The target was a DUF2922 domain-containing protein from Lactobacillaceae, possibly a single domain of it. Its site combined a helix, the loops following it and neighbouring strands, offering a hydrophobic patch bordered by polar and charged side chains.

Target sequence: MKQLDLVFNVAGTKTKSHFRLNYANTALDKETVQKAMDDLSALSIFVNKDGASLYGTPVSAKYVESVETPIIEAA

The binder was an antibody Fv, which began as: VH: EVQLVQSGAEVKKPGASVKVSCKASGYTDPFYVTHWVRQAPGQGLEWIGGILPDNGDTVYRRKFQGRVTMTADTSTSTVYMELSSLRSEDTAVYYCARLRLNREKSVWGQGTLVTVSS VL: DVQVTQSPSSLSASVGDRVTITCRSSQSVQVYNGIVLLSWYLHKPGKAPQLLIYEASKRASGVPDRFSGSGSGTDFTLTISSLQPEDFATYYCMQVQNHQFTFGQGTKVEIK

The two are predicted to dock like this:
Amino acid sequence: MKQLDLVFNVAGTKTKSHFRLNYANTALDKETVQKAMDDLSALSIFVNKDGASLYGTPVSAKYVESVETPIIEAA
Amino acid sequence: EVQLVQSGAEVKKPGASVKVSCKASGYTDPFYVTHWVRQAPGQGLEWIGGILPDNGDTVYRRKFQGRVTMTADTSTSTVYMELSSLRSEDTAVYYCARLRLNREKSVWGQGTLVTVSS
Amino acid sequence: DVQVTQSPSSLSASVGDRVTITCRSSQSVQVYNGIVLLSWYLHKPGKAPQLLIYEASKRASGVPDRFSGSGSGTDFTLTISSLQPEDFATYYCMQVQNHQFTFGQGTKVEIK
């Protein structure tokens, strides 16, 4: 399954915040993703317990795919 | 273009709860914060809070903290706002909206009248 | 909490008049990379609010040139250069500070 993984700096820190999505229609283009990330950073309304924005500045966006290869399966 | 369609009018007694739905159609961009705004009779617009449906993150105006809950069902593209411990001053038209302070468009639902009366 | 006050609270005007509405807040409006997070809305009874101005000074899509916005910091202005019949409505500024959205109390523009 592919996930869209968006990474932000938590405002005023070097800590990274991950936002991961499972969309059935996830072939989003660069301009759409960049604009959406910029919009979240501009709003800065979602904060952690210290009052810092979780979406402080955009860092990266990528599709991440994981493959599970079973070693043991119960019958 | 996105459209926001809200559930129908509600009549409630003091102390009850109301849950208003807001269904989005025609637009699939991620990270759309859905805001809730109300207007009581003779009053101005009042922001209640917002939800990021994709991950469930919420922010509520301090006044409503503890009485409001916003949730999302991404499979139906629907967000919900539930307001509990209703009082007569909660009588208002409730709007869901995508408020666009840094964009040239905003999108609003048609509004849902909630009436709280004995 | 942030206080946002519009002036005047109401006014009576005629078609063709110039109308000026101010929005003042107790704290500076949030800015992100030069983007001022302040908007103006028009609201008529029975209809959803309509965006007029975003980023303090930019006209929303389809909004006539007679609407303009200006200001910075705590003080912002909406101007209607020549009032039209469809402009009789209530106007709201909306802004972001301290991770909260705040509407002004509204300015009702009525026909004289």

All structures and changes in binding described here were predicted by computation, and none was measured. Numbering runs sequentially along each chain; antibody residues are marked heavy or light, and unmarked residues belong to the target.

In the starting model, CDR-H1 and CDR-H2 covered the patch around Phe19, Leu21, Leu40 and Phe46. CDR-H3 met the helix at Lys35, Asp39 and Leu43, while the light chain followed the end of that helix into the loop carrying Ile45.

Mutating heavy Asp54 to Gln, in CDR-H2, left predicted affinity about level with the starting design. Both side chains lay against Phe19 and Leu21, suggesting that this contact did not depend on a negative charge. Heavy Pro30 lost its contact with Tyr23 at no evident cost, and the starting design remained the current lead.

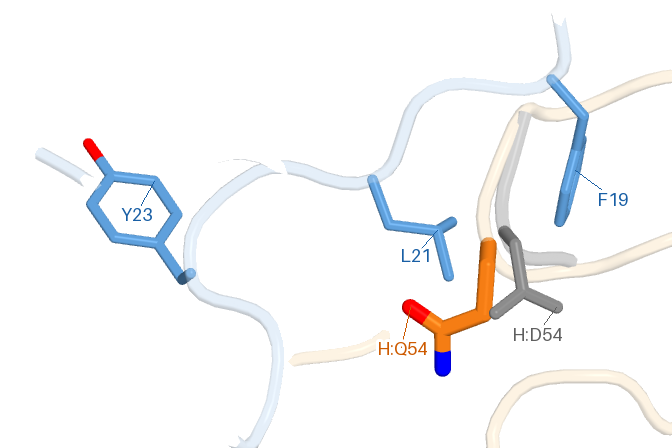
Heavy Asp54 to Gln, with the old side chain in gray, the new one in orange and target Phe19, Leu21 and Tyr23 in blue. Each close-up shows one of several predicted models, with close polar atoms joined by dashes; the text follows the consensus of the predictions, so the two can differ.

With light Gln30 to Arg, in CDR-L1, predicted affinity increased, and the variant became the current lead. The glutamine had hydrogen-bonded to the backbone of Ala42 and Leu43; the arginine bonded to that of Ser41 and Ala42. Further hydrogen bonds appeared between light Tyr32 and Asp38 and, through backbone, between heavy Asn102 and Lys35. Arginine suits the exposed carbonyls at the end of a helix, although the gain may have come from the wider adjustment.

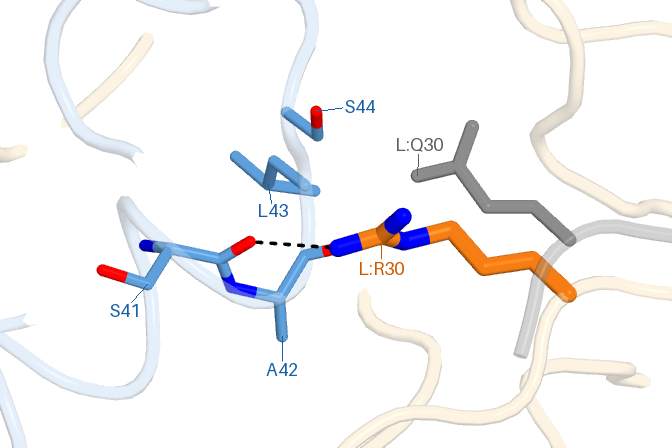
Light Gln30 to Arg beside target Ser41, Ala42, Leu43 and Ser44.

Heavy Leu52 to Asp, in CDR-H2, came out far behind in the prediction and was discarded. The leucine had nestled among Phe19, Leu40, Phe46 and Tyr55. The variant could not be placed reliably, so its contacts were unknown, but burying a carboxylate among these largely nonpolar groups would probably carry a high desolvation cost.

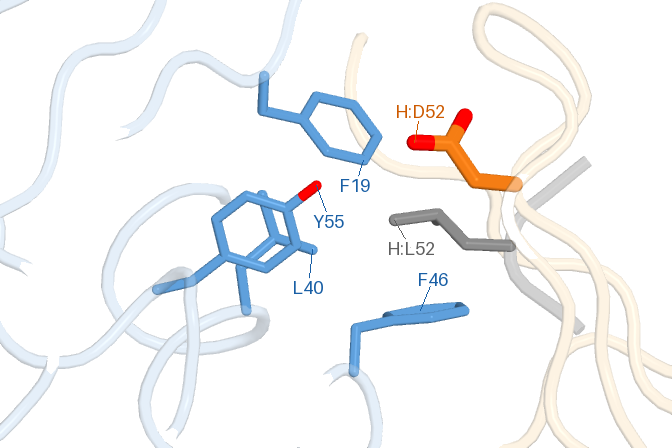
Heavy Leu52 to Asp, shown with target Phe19, Leu40, Phe46 and Tyr55.

In CDR-H3, heavy Asn102 to Phe made little difference to the modelled interaction and was not kept. Hydrogen bonds with Lys35 and Asp39 gave way to packing against Asp38 and Ala42. Heavy Leu101 gained contact with Ala42 and Leu43, and heavy Arg103 no longer sat close to the like charge of Lys35. Gains and losses apparently cancelled.

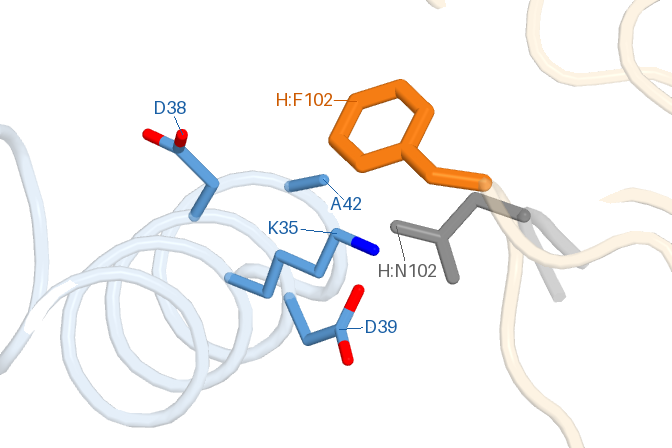
Heavy Asn102 to Phe near target Lys35, Asp38, Asp39 and Ala42.

Changing heavy Asp57 to Trp, in CDR-H2, made the modelled interaction much weaker, and the current lead stood. The aspartate had rested against Phe46 while hydrogen-bonding to Tyr55. The tryptophan still met Phe46 and reached Leu54, but the hydrogen bond was gone. Extra hydrophobic surface seemed a poor substitute for that bond, and the bulky ring may also have fitted badly.

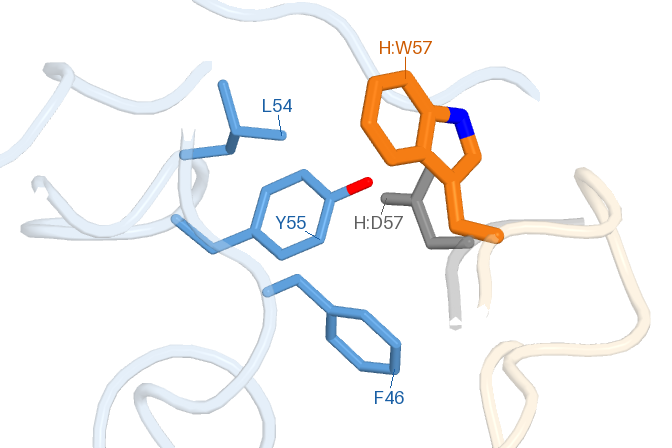
Heavy Asp57 to Trp with target Phe46, Leu54 and Tyr55.

The variant carrying heavy Arg100 to Met, in CDR-H3, came out about even in the prediction and was set aside. In the current lead the arginine formed a salt bridge with Asp39, whereas methionine made no lasting contact with the target. The bridge may have been dispensable because heavy Arg103 also paired with Asp39.

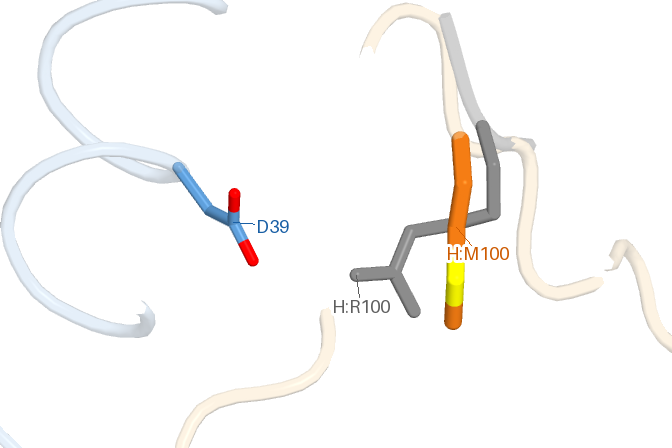
Heavy Arg100 to Met and target Asp39.

On mutation of heavy Leu52 to Tyr, predicted affinity decreased sharply, so leucine stayed. The tyrosine touched Phe19 and Leu21 but gave up Leu40, Phe46 and Tyr55. Light Arg30 gained contact with Ser44, while heavy Asp54 lost Phe19 and heavy Asn102 lost its bond with Lys35. Taken with the aspartate result, this suggested a pocket selective for both shape and nonpolar character.

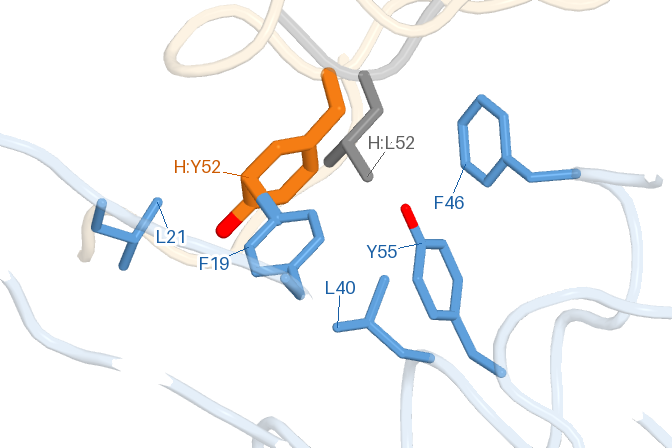
Heavy Leu52 to Tyr among target Phe19, Leu21, Leu40, Phe46 and Tyr55.

Heavy Asn102 to Leu came out ahead in the prediction and joined light Arg30 in the current lead. The leucine exchanged the hydrogen bonds with Lys35 and Asp39 for packing against Asp38 and Ala42. Heavy Leu101 gained contact with Leu43, as did light Arg30 with Ser44, and heavy Arg103 was relieved of its close approach to the charge of Lys35. Phenylalanine had produced much the same changes without benefit, so contacts alone did not explain the gain; the smaller, more flexible side chain may have fitted more easily.

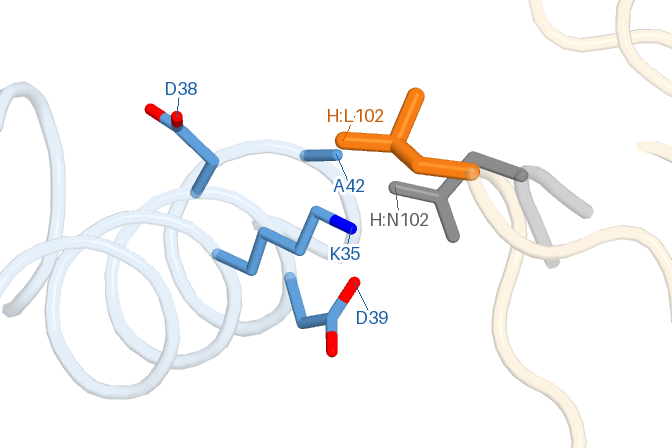
Heavy Asn102 to Leu alongside target Lys35, Asp38, Asp39 and Ala42.

Lengthening heavy Asp54 to Glu left the modelled interaction essentially unchanged, and the mutation was dropped. Contact with Phe19 and Leu21 persisted, though light Arg30 slipped away from Ser44. As aspartate, glutamate and glutamine all served similarly, the position appeared tolerant of modest changes in length and charge.

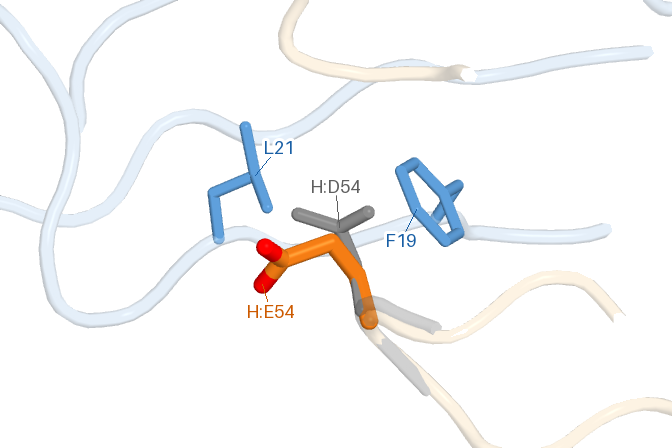
Heavy Asp54 to Glu next to target Phe19 and Leu21.

With heavy His35 to Phe, in CDR-H1, the modelled interaction got weaker, and histidine was retained. It had only grazed Leu43 and Ile45, whereas phenylalanine settled against Ile45, and light Ile35 gained contact with Ala42. However, heavy Val33 lost Leu43, and heavy Leu102 lost both Asp38 and Ala42. The larger ring probably made its own contact at the expense of the surrounding fit.

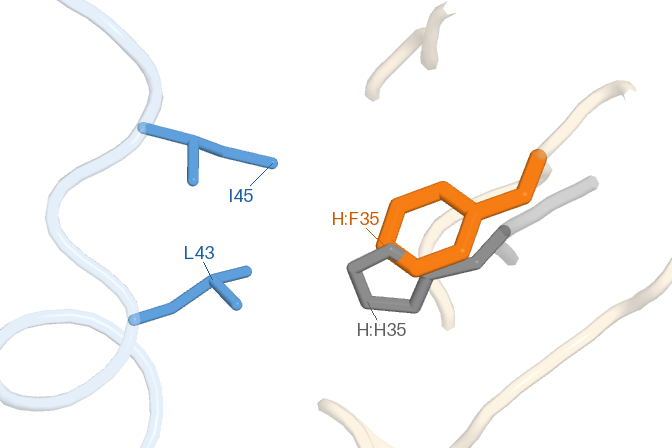
Heavy His35 to Phe with target Leu43 and Ile45.

Heavy Thr34 to Met, also in CDR-H1, increased predicted affinity and was carried into the current lead. Neither side chain made a persistent contact with the target, but heavy Pro30 now met Ala36, and heavy Arg100 lay against Asp39. The effect was presumably indirect, perhaps through internal packing that adjusted how the loops were presented.

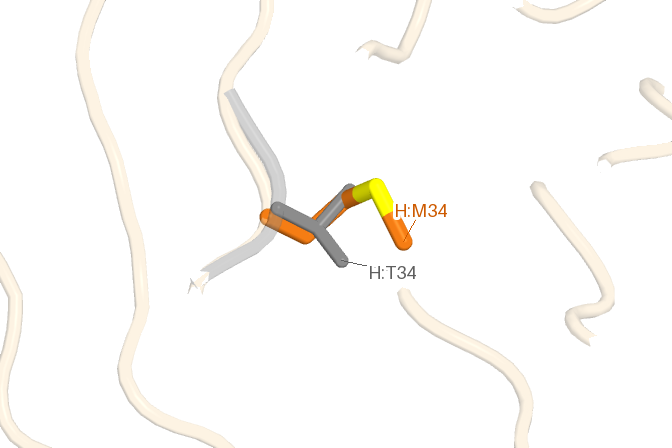
Heavy Thr34 to Met, with no target residue near enough to be drawn.

After mutation of heavy Leu102 to Gln, predicted affinity held roughly steady, and leucine remained in place. The glutamine kept the contact with Ala42 but not that with Asp38. Hydrophobicity therefore seemed inessential here; reaching Ala42 without aromatic bulk better accounted for all the residues tried.

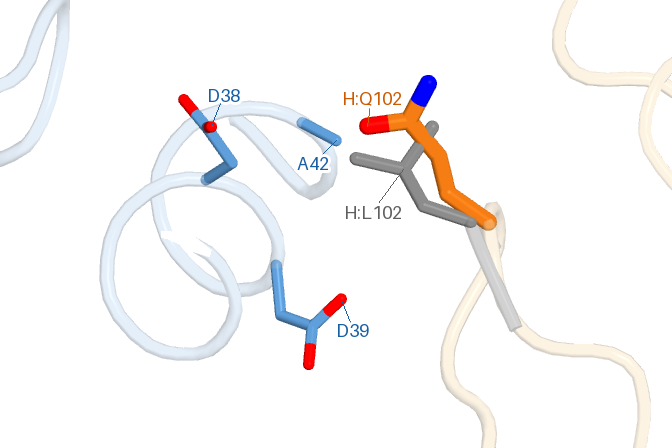
Heavy Leu102 to Gln beside target Asp38, Asp39 and Ala42.

The charge reversal of light Arg30 to Glu came out level with the current lead in the prediction and was not adopted. A hydrogen bond to Ser44 replaced the arginine's packing there and its bonds to the backbone of Ser41 and Ala42. This argued against positive charge as the source of the earlier gain, and suggested that the end of the helix accepted alternative polar contacts.

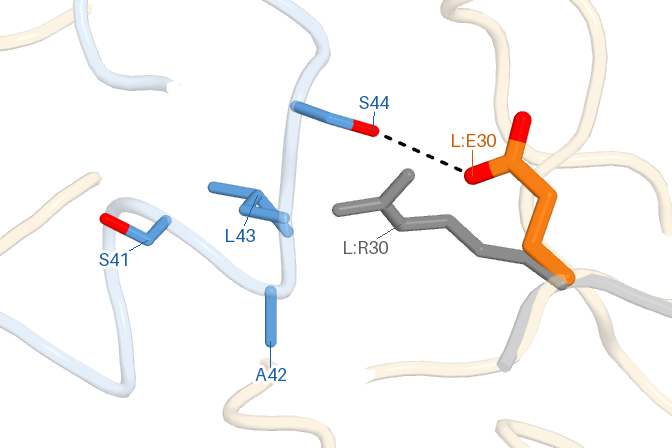
Light Arg30 to Glu near target Ser41, Ala42, Leu43 and Ser44.

Heavy Arg100 to Lys produced no appreciable change in predicted affinity, so arginine stayed. Lysine preserved the salt bridge with Asp39 but not the accompanying packing. Like the methionine variant, this implied that the position contributed little net binding energy.

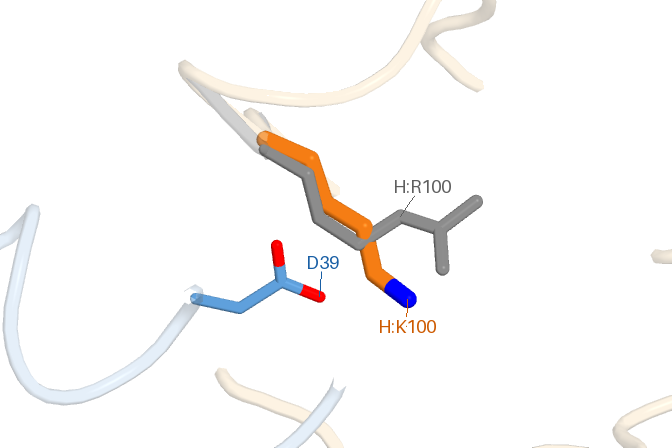
Heavy Arg100 to Lys, shown with target Asp39.

For heavy Pro30 to Ile, in CDR-H1, the modelled interaction was about as strong as before, and proline was kept. Both residues touched Leu28, but isoleucine traded Ala36 for the target's Thr32 and Val33. One set of nonpolar contacts apparently did as well as the other.

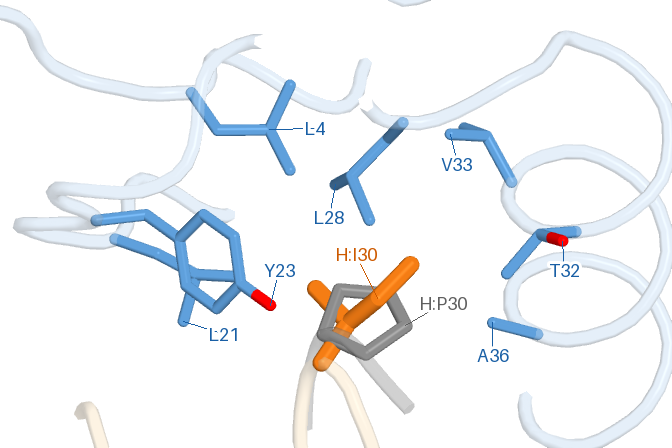
Heavy Pro30 to Ile amid target residues including Leu28, Thr32, Val33 and Ala36.

The best design overall combined light Gln30 to Arg, heavy Asn102 to Leu and heavy Thr34 to Met. It came out far ahead of the starting design in the prediction, and its interface was modelled with confidence.

Final sequence: VH: EVQLVQSGAEVKKPGASVKVSCKASGYTDPFYVMHWVRQAPGQGLEWIGGILPDNGDTVYRRKFQGRVTMTADTSTSTVYMELSSLRSEDTAVYYCARLRLLREKSVWGQGTLVTVSS VL: DVQVTQSPSSLSASVGDRVTITCRSSQSVRVYNGIVLLSWYLHKPGKAPQLLIYEASKRASGVPDRFSGSGSGTDFTLTISSLQPEDFATYYCMQVQNHQFTFGQGTKVEIK

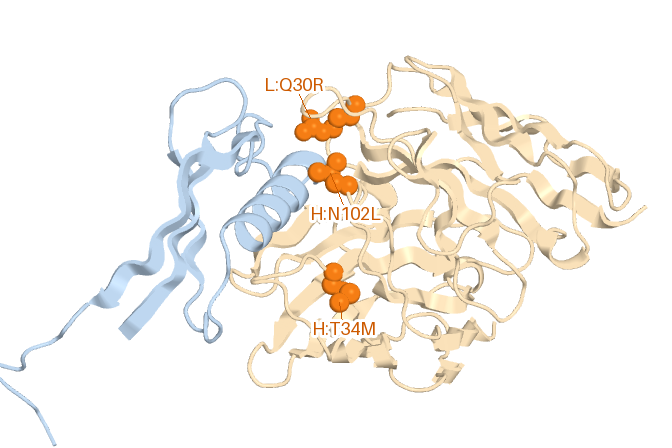
The whole final complex, with the target in pale blue, the binder in pale orange and the side chains that differ from the start as orange spheres.

Against this target, the predictions favored a closely fitted hydrophobic centre. Heavy position 52 called for a leucine-like side chain among Phe19, Leu40, Phe46 and Tyr55, and heavy position 57 for a small hydrogen-bonding partner for Tyr55. Heavy Phe31, heavy Val59, light His99 and light Phe101 extended the modelled interface, though none was varied, and neither was heavy Arg103, which paired with Asp39.

Around that centre, the predictions favored leucine or glutamine at heavy position 102 to reach Ala42, arginine or glutamate at light position 30 to hydrogen-bond near the end of the helix, and methionine in a supporting role at heavy position 34. Heavy positions 30, 54 and 100 tolerated the substitutions tried. The changes to avoid were a carboxylate or a large polar ring at heavy position 52, bulk in place of the hydrogen bond at heavy position 57, and a larger, nonpolar ring at heavy position 35.